# A nanobody against a Salinigranum multidrug DMT transporter permease

The starting design is a 118-residue nanobody modelled against a multidrug DMT transporter permease from Salinigranum, possibly just one domain of that protein.

Target: MRWLQSGLRRDICVIVAELDDPTGQQAKAALERHYDDRIRPKTFHGALDALVRDGFLSRRQDGLADRYALTDAGERRLLDQHAWVASATEALAERDDRERGDGAT

Starting nanobody: EVQLQASGGGLVQPGGSLRLSCAASGIIFNIRFVSWYRQAPGKQREVVATILKSGTTFYQDSVEGRFTISRDMAKNTVYLQMNSLKPEDTAVYFCNAVKSFLEPSSYWGQGTQVTVSS

A model of the two together, with the target as the first chain:
């Protein structure tokens, strides 16, 4: 899925999905904590705006701040990525067990 | 700790139907979604149907219109109704629950064999 080729865009979607209708600043802070690093405001807000424009996040005004939620389309893209990774890592673990020849199974 | 049990598999003729069940032994209030996967011999496990916490459903193209995923909140159980079964649906079916995209933990069920053979 080409829209998720940006790790930042994917990780923003994940953070928004885990928080309950976060503001942009709440999402940025949570993601910076996950990365243990700062994200430039222009880079973060540019990615956030692109996700809204492309229909993967929704934006609503709540007082002085905007709040964000994952749309069904955004969730479907995260599910597709998750399913792909889950299948790939499961297959890798099964191959490693068989190649060792250890009866650990 | 949540444990998943997949059941309801069996041998069926083409055009037949089966209903798979995925029962959780614990409370699954914080589950984001539950998916059914299938794995044919020599192939990678693939997702066939997903139900979100919201109740929204998604299907693989090859099963859409034939398979229906649903859940019974009171029984803590997710179902996969499989109609118009074809030989290419033959596989071991697994259910998988995901609590969080941020955590590596997910809840897999035991597989149940579905065989569609004339």
């Amino acid at each position: 899925m080409r829209w998720l080729q940006s790790g930042l865009r994917r990780d923003i979607c994940v953070i928004v999905a885990e928080l309950d209708d976060p503001t942009g600043q709440q999402a940025k802070a949570a993601l910076e904590r996950h990365y243990d690093d700062r994200i430039r405001p222009k880079t973060f807000h540019g990615a956030l705006d692109a996700l809204v424009r492309d229909g993967f996040l929704s934006r609503r005004q709540d007082g002085l701040a905007d709040r964000y939620a994952l749309t069904d389309a955004g969730e479907r893209r995260l599910l597709d990525q998750h399913a792909w990774v889950a299948s790939a890592t499961e297959a890798l673990a099964e191959r490693d067990d068989r190649e060792r020849g250890d009866g650990a199974t | 700790e949540v444990q998943l049990q997949a059941s309801g598999g069996g041998l069926v003729q083409p055009g037949g139907s089966l209903r798979l069940s995925c029962a959780a032994s614990g409370i699954i209030f914080n589950i984001r979604f539950v998916s059914w996967y299938r794995q044919a011999p020599g192939k990678q496990r693939e997702v066939v149907a997903t139900i979100l916490k919201s109740g929204t459903t998604f299907y693989q193209d090859s099963v859409e219109g034939r398979f229906t995923i649903s859940r019974d909140m009171a029984k803590n159980t997710v179902y996969l109704q499989m109609n118009s079964l074809k030989p290419e649906d033959t596989a071991v079916y697994f259910c998988n629950a995901v609590k969080s995209f941020l955590e590596p933990s997910s809840y897999w069920g035991q597989g149940t064999q579905v065989t569609v053979s004339s």

Numbering runs sequentially along each chain, with no antibody scheme. The nanobody lies across the target's helices. Its CDR3 meets target residues Val14 to Glu18, while CDR1 and CDR2 gather around target Leu79. Binder Arg32 forms a salt bridge with target Glu75, and framework Arg45 pairs with target Glu90 and Glu94. All structures and outcomes here are computed at the interface, not measured.

## Glutamate in place of Thr50

Predicted affinity decreases. Binder Thr50 rests against target Leu79, and the variant has no reliable placement. A charge probably suits this greasy spot poorly.

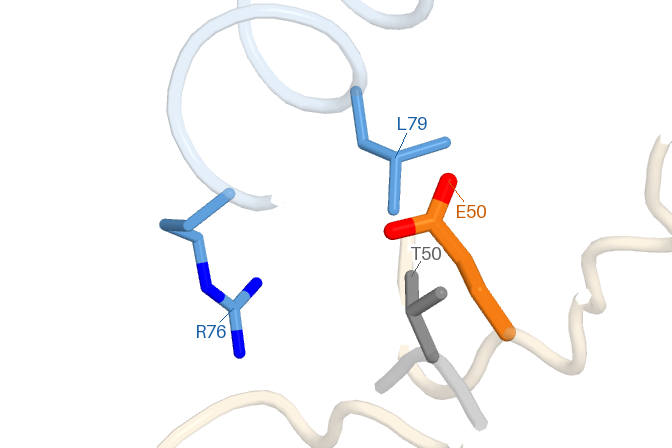
Glutamate in place of Thr50 near target Arg76 and Leu79, with the old side chain gray, the new orange and the target blue. Throughout, dashed lines are the polar contacts of just the one model drawn; the text goes by what most predictions agree on, which may be fewer bonds.

## Valine in place of Thr50, asparagine in place of Phe58

The pair is predicted to be harmful. Both original CDR2 residues touch target Leu79, and Phe58 also meets target Arg76. Valine removes a hydroxyl and asparagine a ring, but with the pose uncertain, neither can be singled out.

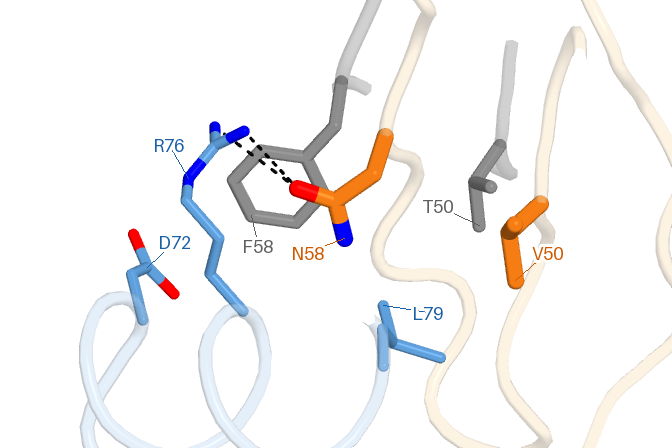
Valine at 50 and asparagine at 58, with target Asp72, Arg76 and Leu79.

## Arginine in place of Ser100

This substitution is computed to be unfavorable. Binder Ser100 hydrogen-bonds to target Glu18. Arginine offers a complementary charge, yet no convincing complex emerges, perhaps because it is too long.

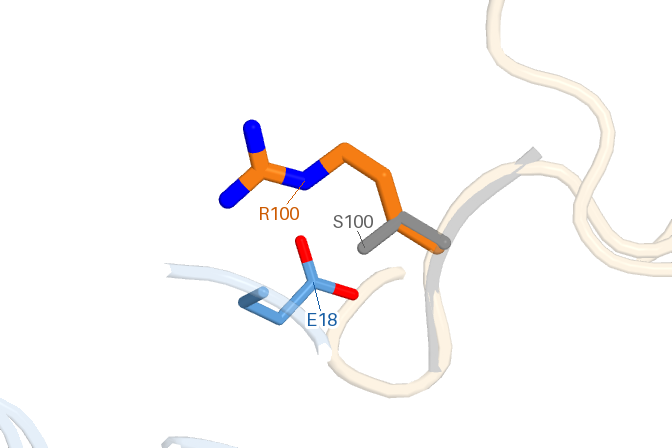
Arginine in place of Ser100, with target Glu18.

## Tryptophan in place of Phe58, isoleucine in place of Phe101

Together they lower predicted affinity and leave the pose unresolved. Binder Phe58 covers target Arg76 and Leu79, while Phe101 in CDR3 spans target Val14, Ala17, Leu78 and Leu79. Either change could be responsible.

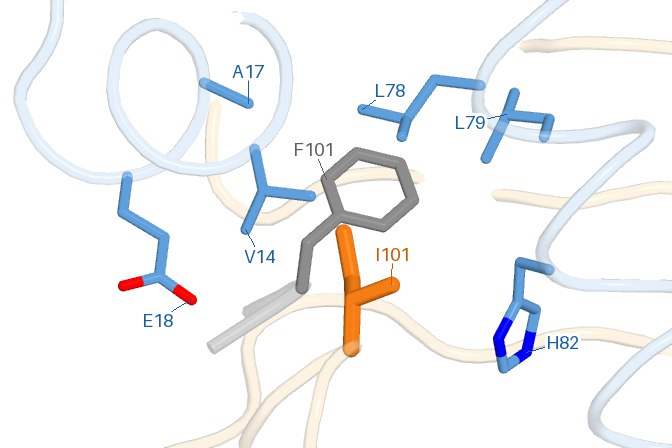
Isoleucine in place of Phe101, with target Val14, Ala17, Glu18, Leu78, Leu79 and His82.

## Tyrosine in place of Thr56

The change is predicted to be harmful, and the variant docks ambiguously. Thr56 in CDR2 has no consistent target partner here, so the contacts offer no explanation.

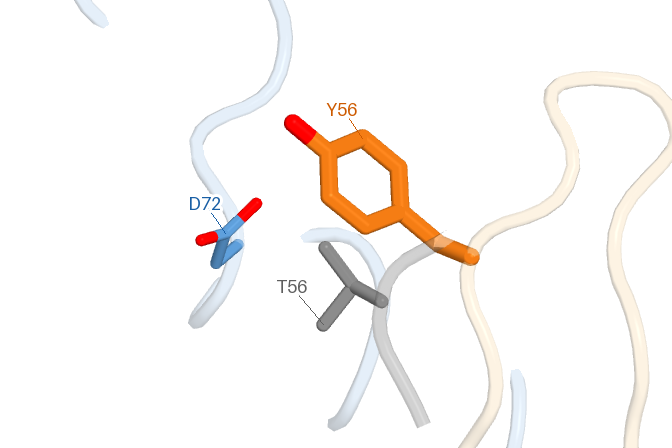
Tyrosine in place of Thr56, with target Asp72.

## Glutamate in place of Phe101

Predicted affinity falls, with no dependable pose. The binder's ring occupies a hydrophobic patch and its backbone bonds to target Glu18. A carboxylate would plausibly lose that packing and repel the nearby acid.

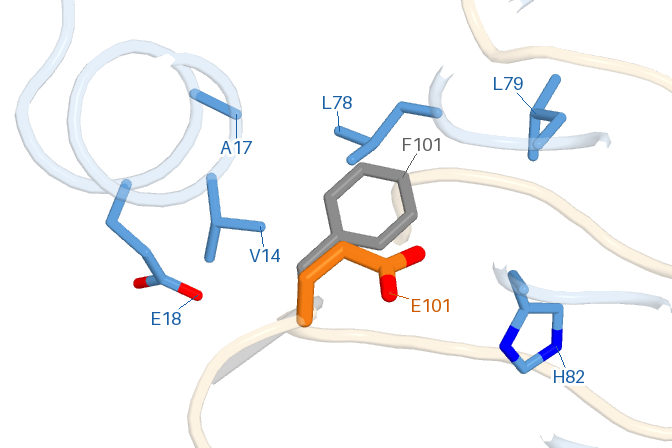
Glutamate in place of Phe101, with target Val14, Ala17, Glu18, Leu78, Leu79 and His82.

## Tyrosine in place of Leu52, aspartate in place of Val98

The combination is computed to be unfavorable and cannot be placed with confidence. Leu52 in CDR2 lies against target Leu79, and Val98 in CDR3 against target His82. Added bulk at one or buried charge at the other may be the cause.

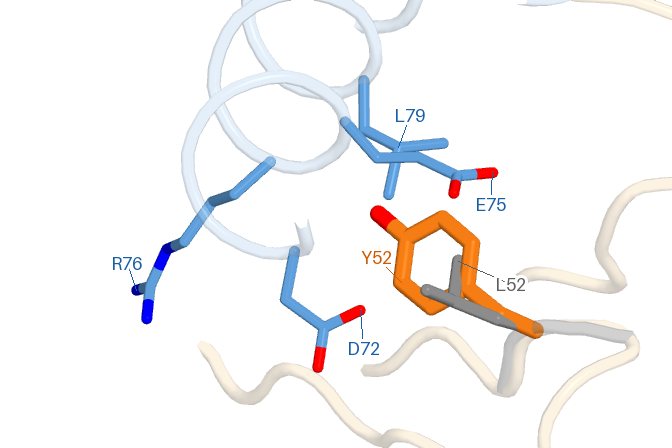
Tyrosine in place of Leu52, overlaid on the earlier pose, with target Asp72, Glu75, Arg76 and Leu79.

## Phenylalanine in place of Arg32, isoleucine in place of Phe58

Predicted affinity decreases, and the binding geometry becomes uncertain. Arg32 in CDR1 bonds to target Glu75 and the backbone of target Ala17, which phenylalanine's side chain cannot do. Isoleucine also removes the ring over target Leu79, confounding the result.

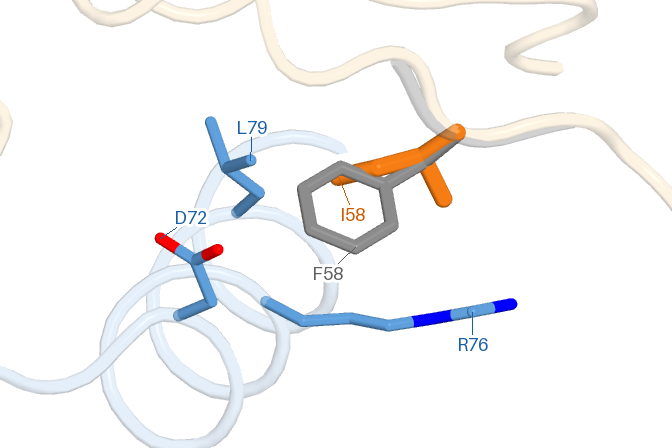
Isoleucine in place of Phe58, overlaid on the earlier pose, with target Asp72, Arg76 and Leu79.

## Isoleucine in place of Thr56, glycine in place of Ser100

These are jointly predicted to be harmful, yielding no trustworthy complex. Binder Thr56 has no steady contact to lose, while glycine lacks the hydroxyl Ser100 can offer target Glu18. Their effects cannot be separated.

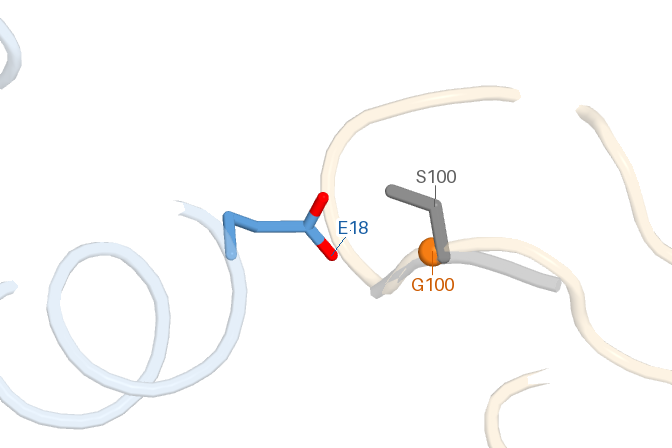
Glycine in place of Ser100, with target Glu18.

## Tyrosine in place of Arg32

Tyrosine is computed to be unfavorable, and its pose is unsettled. A rigid, neutral ring may be a poor replacement for a flexible cation between target Glu18 and Glu75.

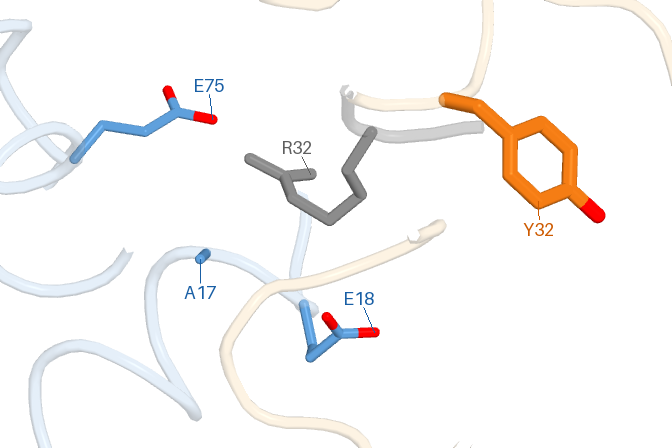
Tyrosine in place of Arg32, overlaid on the earlier pose, with target Ala17, Glu18 and Glu75.

## Lysine in place of Arg32

Predicted affinity increases, and this variant replaces the starting design as the running best. Lysine gives up arginine's contacts with target Ala17 and Glu75, instead lying against target Glu18 and hydrogen-bonding to its backbone. Binder Phe101 loses target Val14. A flexible positive side chain seems to matter more than the particular salt bridge.

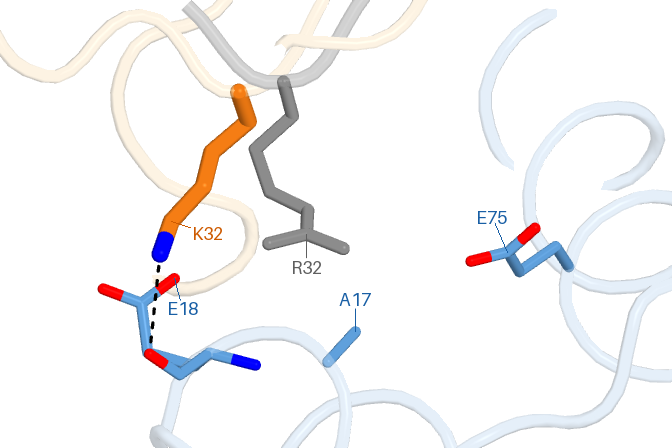
Lysine in place of Arg32, with target Ala17, Glu18 and Glu75.

## Tryptophan in place of Phe58

On its own, tryptophan is predicted to be helpful and joins Lys32 in the running best. Phenylalanine touches target Glu75, Arg76 and Leu79. The larger indole keeps Leu79, reaches target Asp80 and Ala83, and hydrogen-bonds to Asp80.

The pose shifts too. Binder Lys32 gains a salt bridge to target Asp20, and framework Gln44 reaches target Ser87 and Glu90. Binder Phe33 loses target Leu79, Tyr37 loses target Ala83, and Arg45 loses its bond to target Ser87. The result suggests Ile101 caused the earlier pair's decline, though that variant still had Arg32.

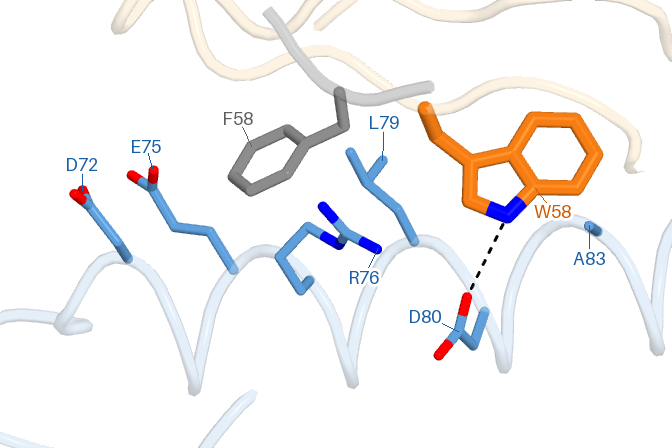
Tryptophan in place of Phe58, with target Asp72, Glu75, Arg76, Leu79, Asp80 and Ala83.

## Valine in place of Phe101

Predicted affinity drops sharply. Valine keeps the backbone bond to target Glu18, but exchanges packing against target Ala17 and Leu78 for Val14 and Glu18. Binder Arg45 also loses its salt bridge to target Glu90. A short branched side chain probably underfills the patch.

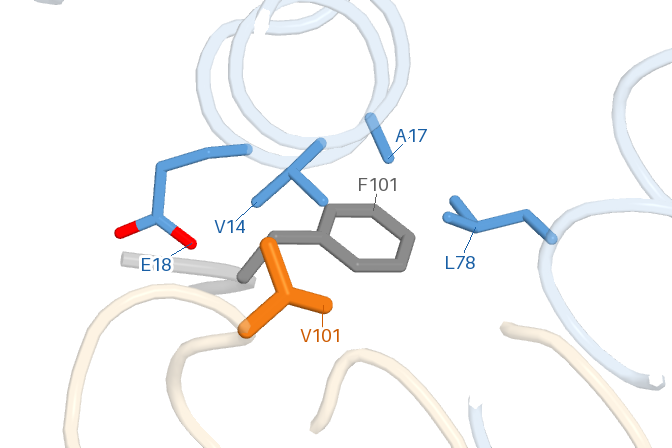
Valine in place of Phe101, with target Val14, Ala17, Glu18 and Leu78.

## Arginine in place of Ser35

The substitution is computed to be unfavorable. Ser35 in CDR1 only grazes target His82. Arginine hydrogen-bonds to it, but binder Gln44 loses target Ser87 and Glu90, suggesting that the extra bulk disturbs the framework's fit.

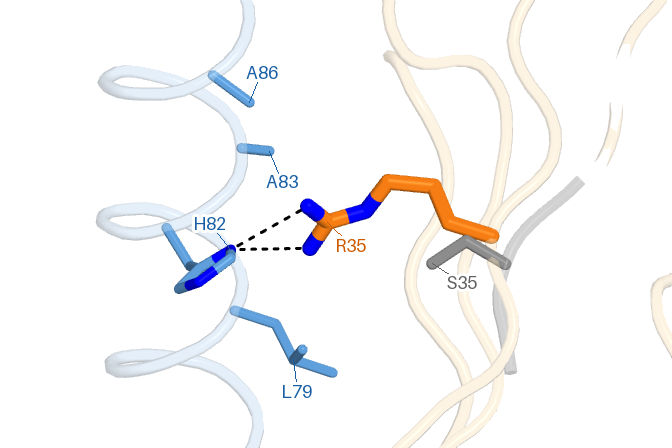
Arginine in place of Ser35, with target Leu79, His82, Ala83 and Ala86.

## Tyrosine in place of Thr56, with Lys32 and Trp58 present

This is predicted to be very harmful. Binder Thr56 now hydrogen-bonds to target Glu75. Tyrosine spreads over target Asp72, Glu75, Arg76 and Leu79 without that bond. It also fared poorly before the bond existed, so size may be part of the problem.

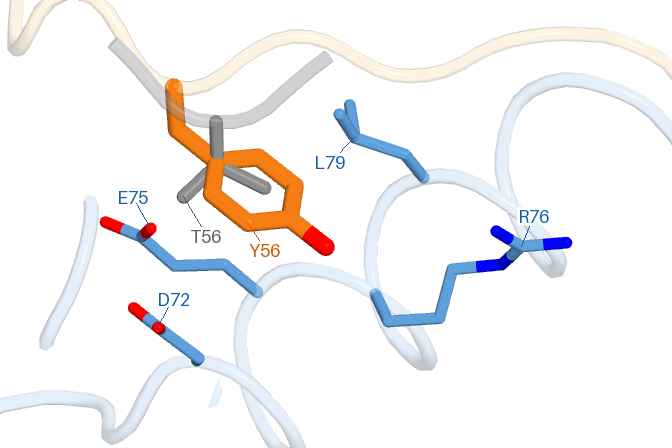
Tyrosine in place of Thr56, with target Asp72, Glu75, Arg76 and Leu79.

## Histidine in place of Ser100

Predicted affinity decreases. Histidine retains serine's hydrogen bond to target Glu18 and adds packing there, so the contacts do not explain the decline. As with arginine, the loop may accommodate a larger residue poorly.

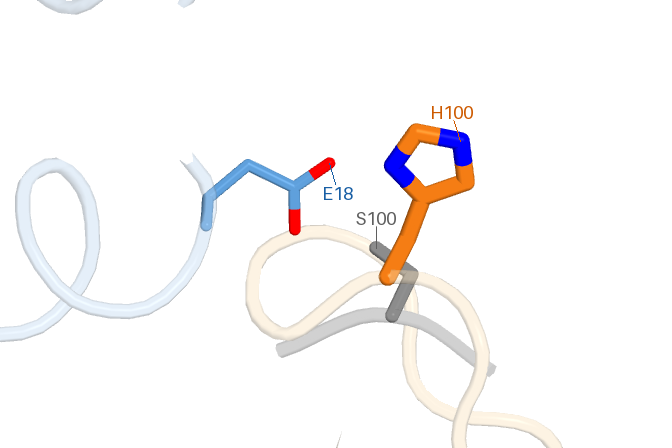
Histidine in place of Ser100, with target Glu18.

## Leucine in place of Phe33, threonine in place of Ser54

The pair is computed to be favorable, and both enter the running best. Leucine in CDR1 preserves the contact with target His82. Threonine in CDR2 keeps serine's hydrogen bond to target Glu75 and adds packing, plausibly through its methyl group. Binder Phe101 trades target Leu78 for Val14 and Glu18, and Lys32 loses target Asp20. Neither substitution can be credited alone.

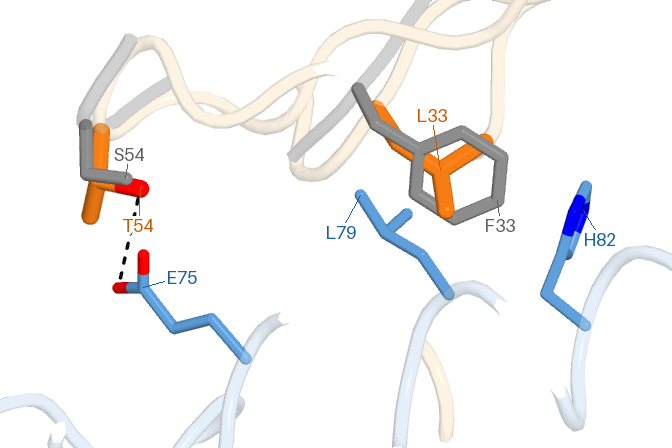
Leucine at 33 and threonine at 54, with target Glu75, Leu79 and His82.

## Isoleucine in place of Thr56, tyrosine in place of Phe101

A large decrease in predicted affinity follows. Isoleucine loses threonine's bond to target Glu75 and its contact with target Leu79, while tyrosine loses packing against target Glu18. Binder Thr57 gains a backbone bond to target Arg76, but Tyr37 and Gln44 leave target Glu90. Either substitution may contribute.

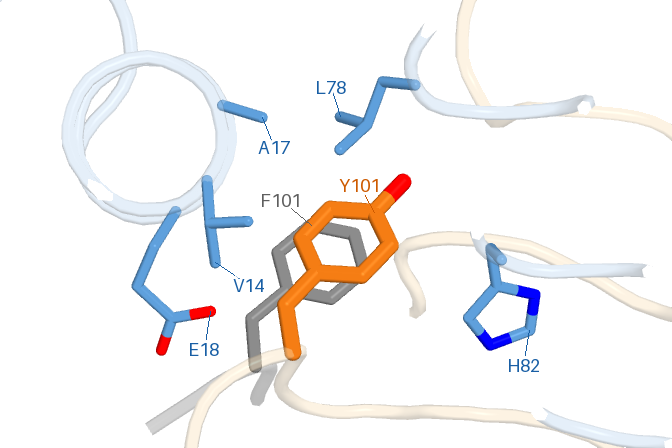
Tyrosine in place of Phe101, with target Val14, Ala17, Glu18, Leu78 and His82.

## Glutamate in place of Ser35, histidine in place of Thr57

Together these are computed to be strongly unfavorable, with no credible pose. Binder Ser35 merely brushes target His82, as Thr57 does target Arg76 and Leu79. Both replacements are larger, so crowding is possible but unproven.

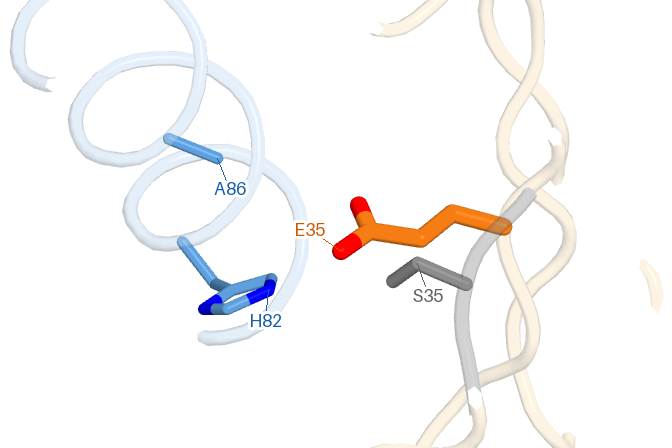
Glutamate in place of Ser35, with target His82 and Ala86.

## The final design

The best design carries Lys32, Leu33, Thr54 and Trp58. Its predicted affinity is far higher than the starting design's, with moderate confidence in the modelled interface.

Final nanobody: EVQLQASGGGLVQPGGSLRLSCAASGIIFNIKLVSWYRQAPGKQREVVATILKTGTTWYQDSVEGRFTISRDMAKNTVYLQMNSLKPEDTAVYFCNAVKSFLEPSSYWGQGTQVTVSS

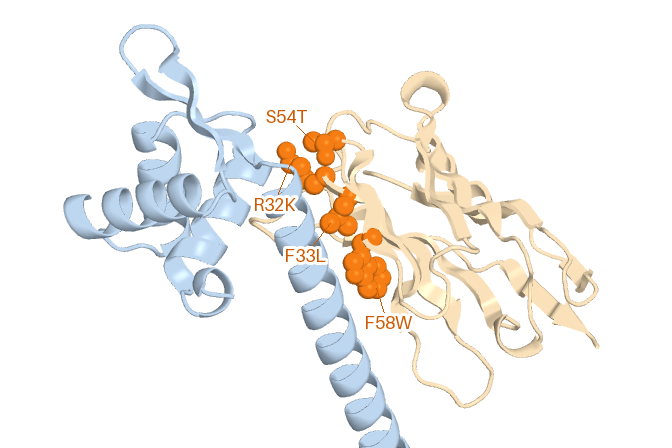
The final complex, with the target pale blue, the binder pale orange and the substituted side chains as orange spheres.

## What this target wants

The predictions favor a nonpolar cover over target Leu79, supplied by binder Thr50, Leu52, Thr56 and Trp58. The tryptophan also reaches target Ala83, although its bond to Asp80 does not persist in the final model. Binder Leu33 covers target His82, and the framework extends the interface, with Val47 on target Ala83 and Arg45 paired with target Glu90.

The target's acids appear to suit small hydroxyl side chains: binder Thr54 and Thr56 at Glu75, and Ser100 at Glu18. Around target Val14 to Glu18, the models favor lysine at binder position 32 and phenylalanine at 101, with Leu102 alongside.

The predictions argue against rings at binder positions 32 and 56, glutamate at 50, replacing Phe101, and enlarging Ser35 or Ser100. Extra contacts alone do not ensure higher predicted affinity.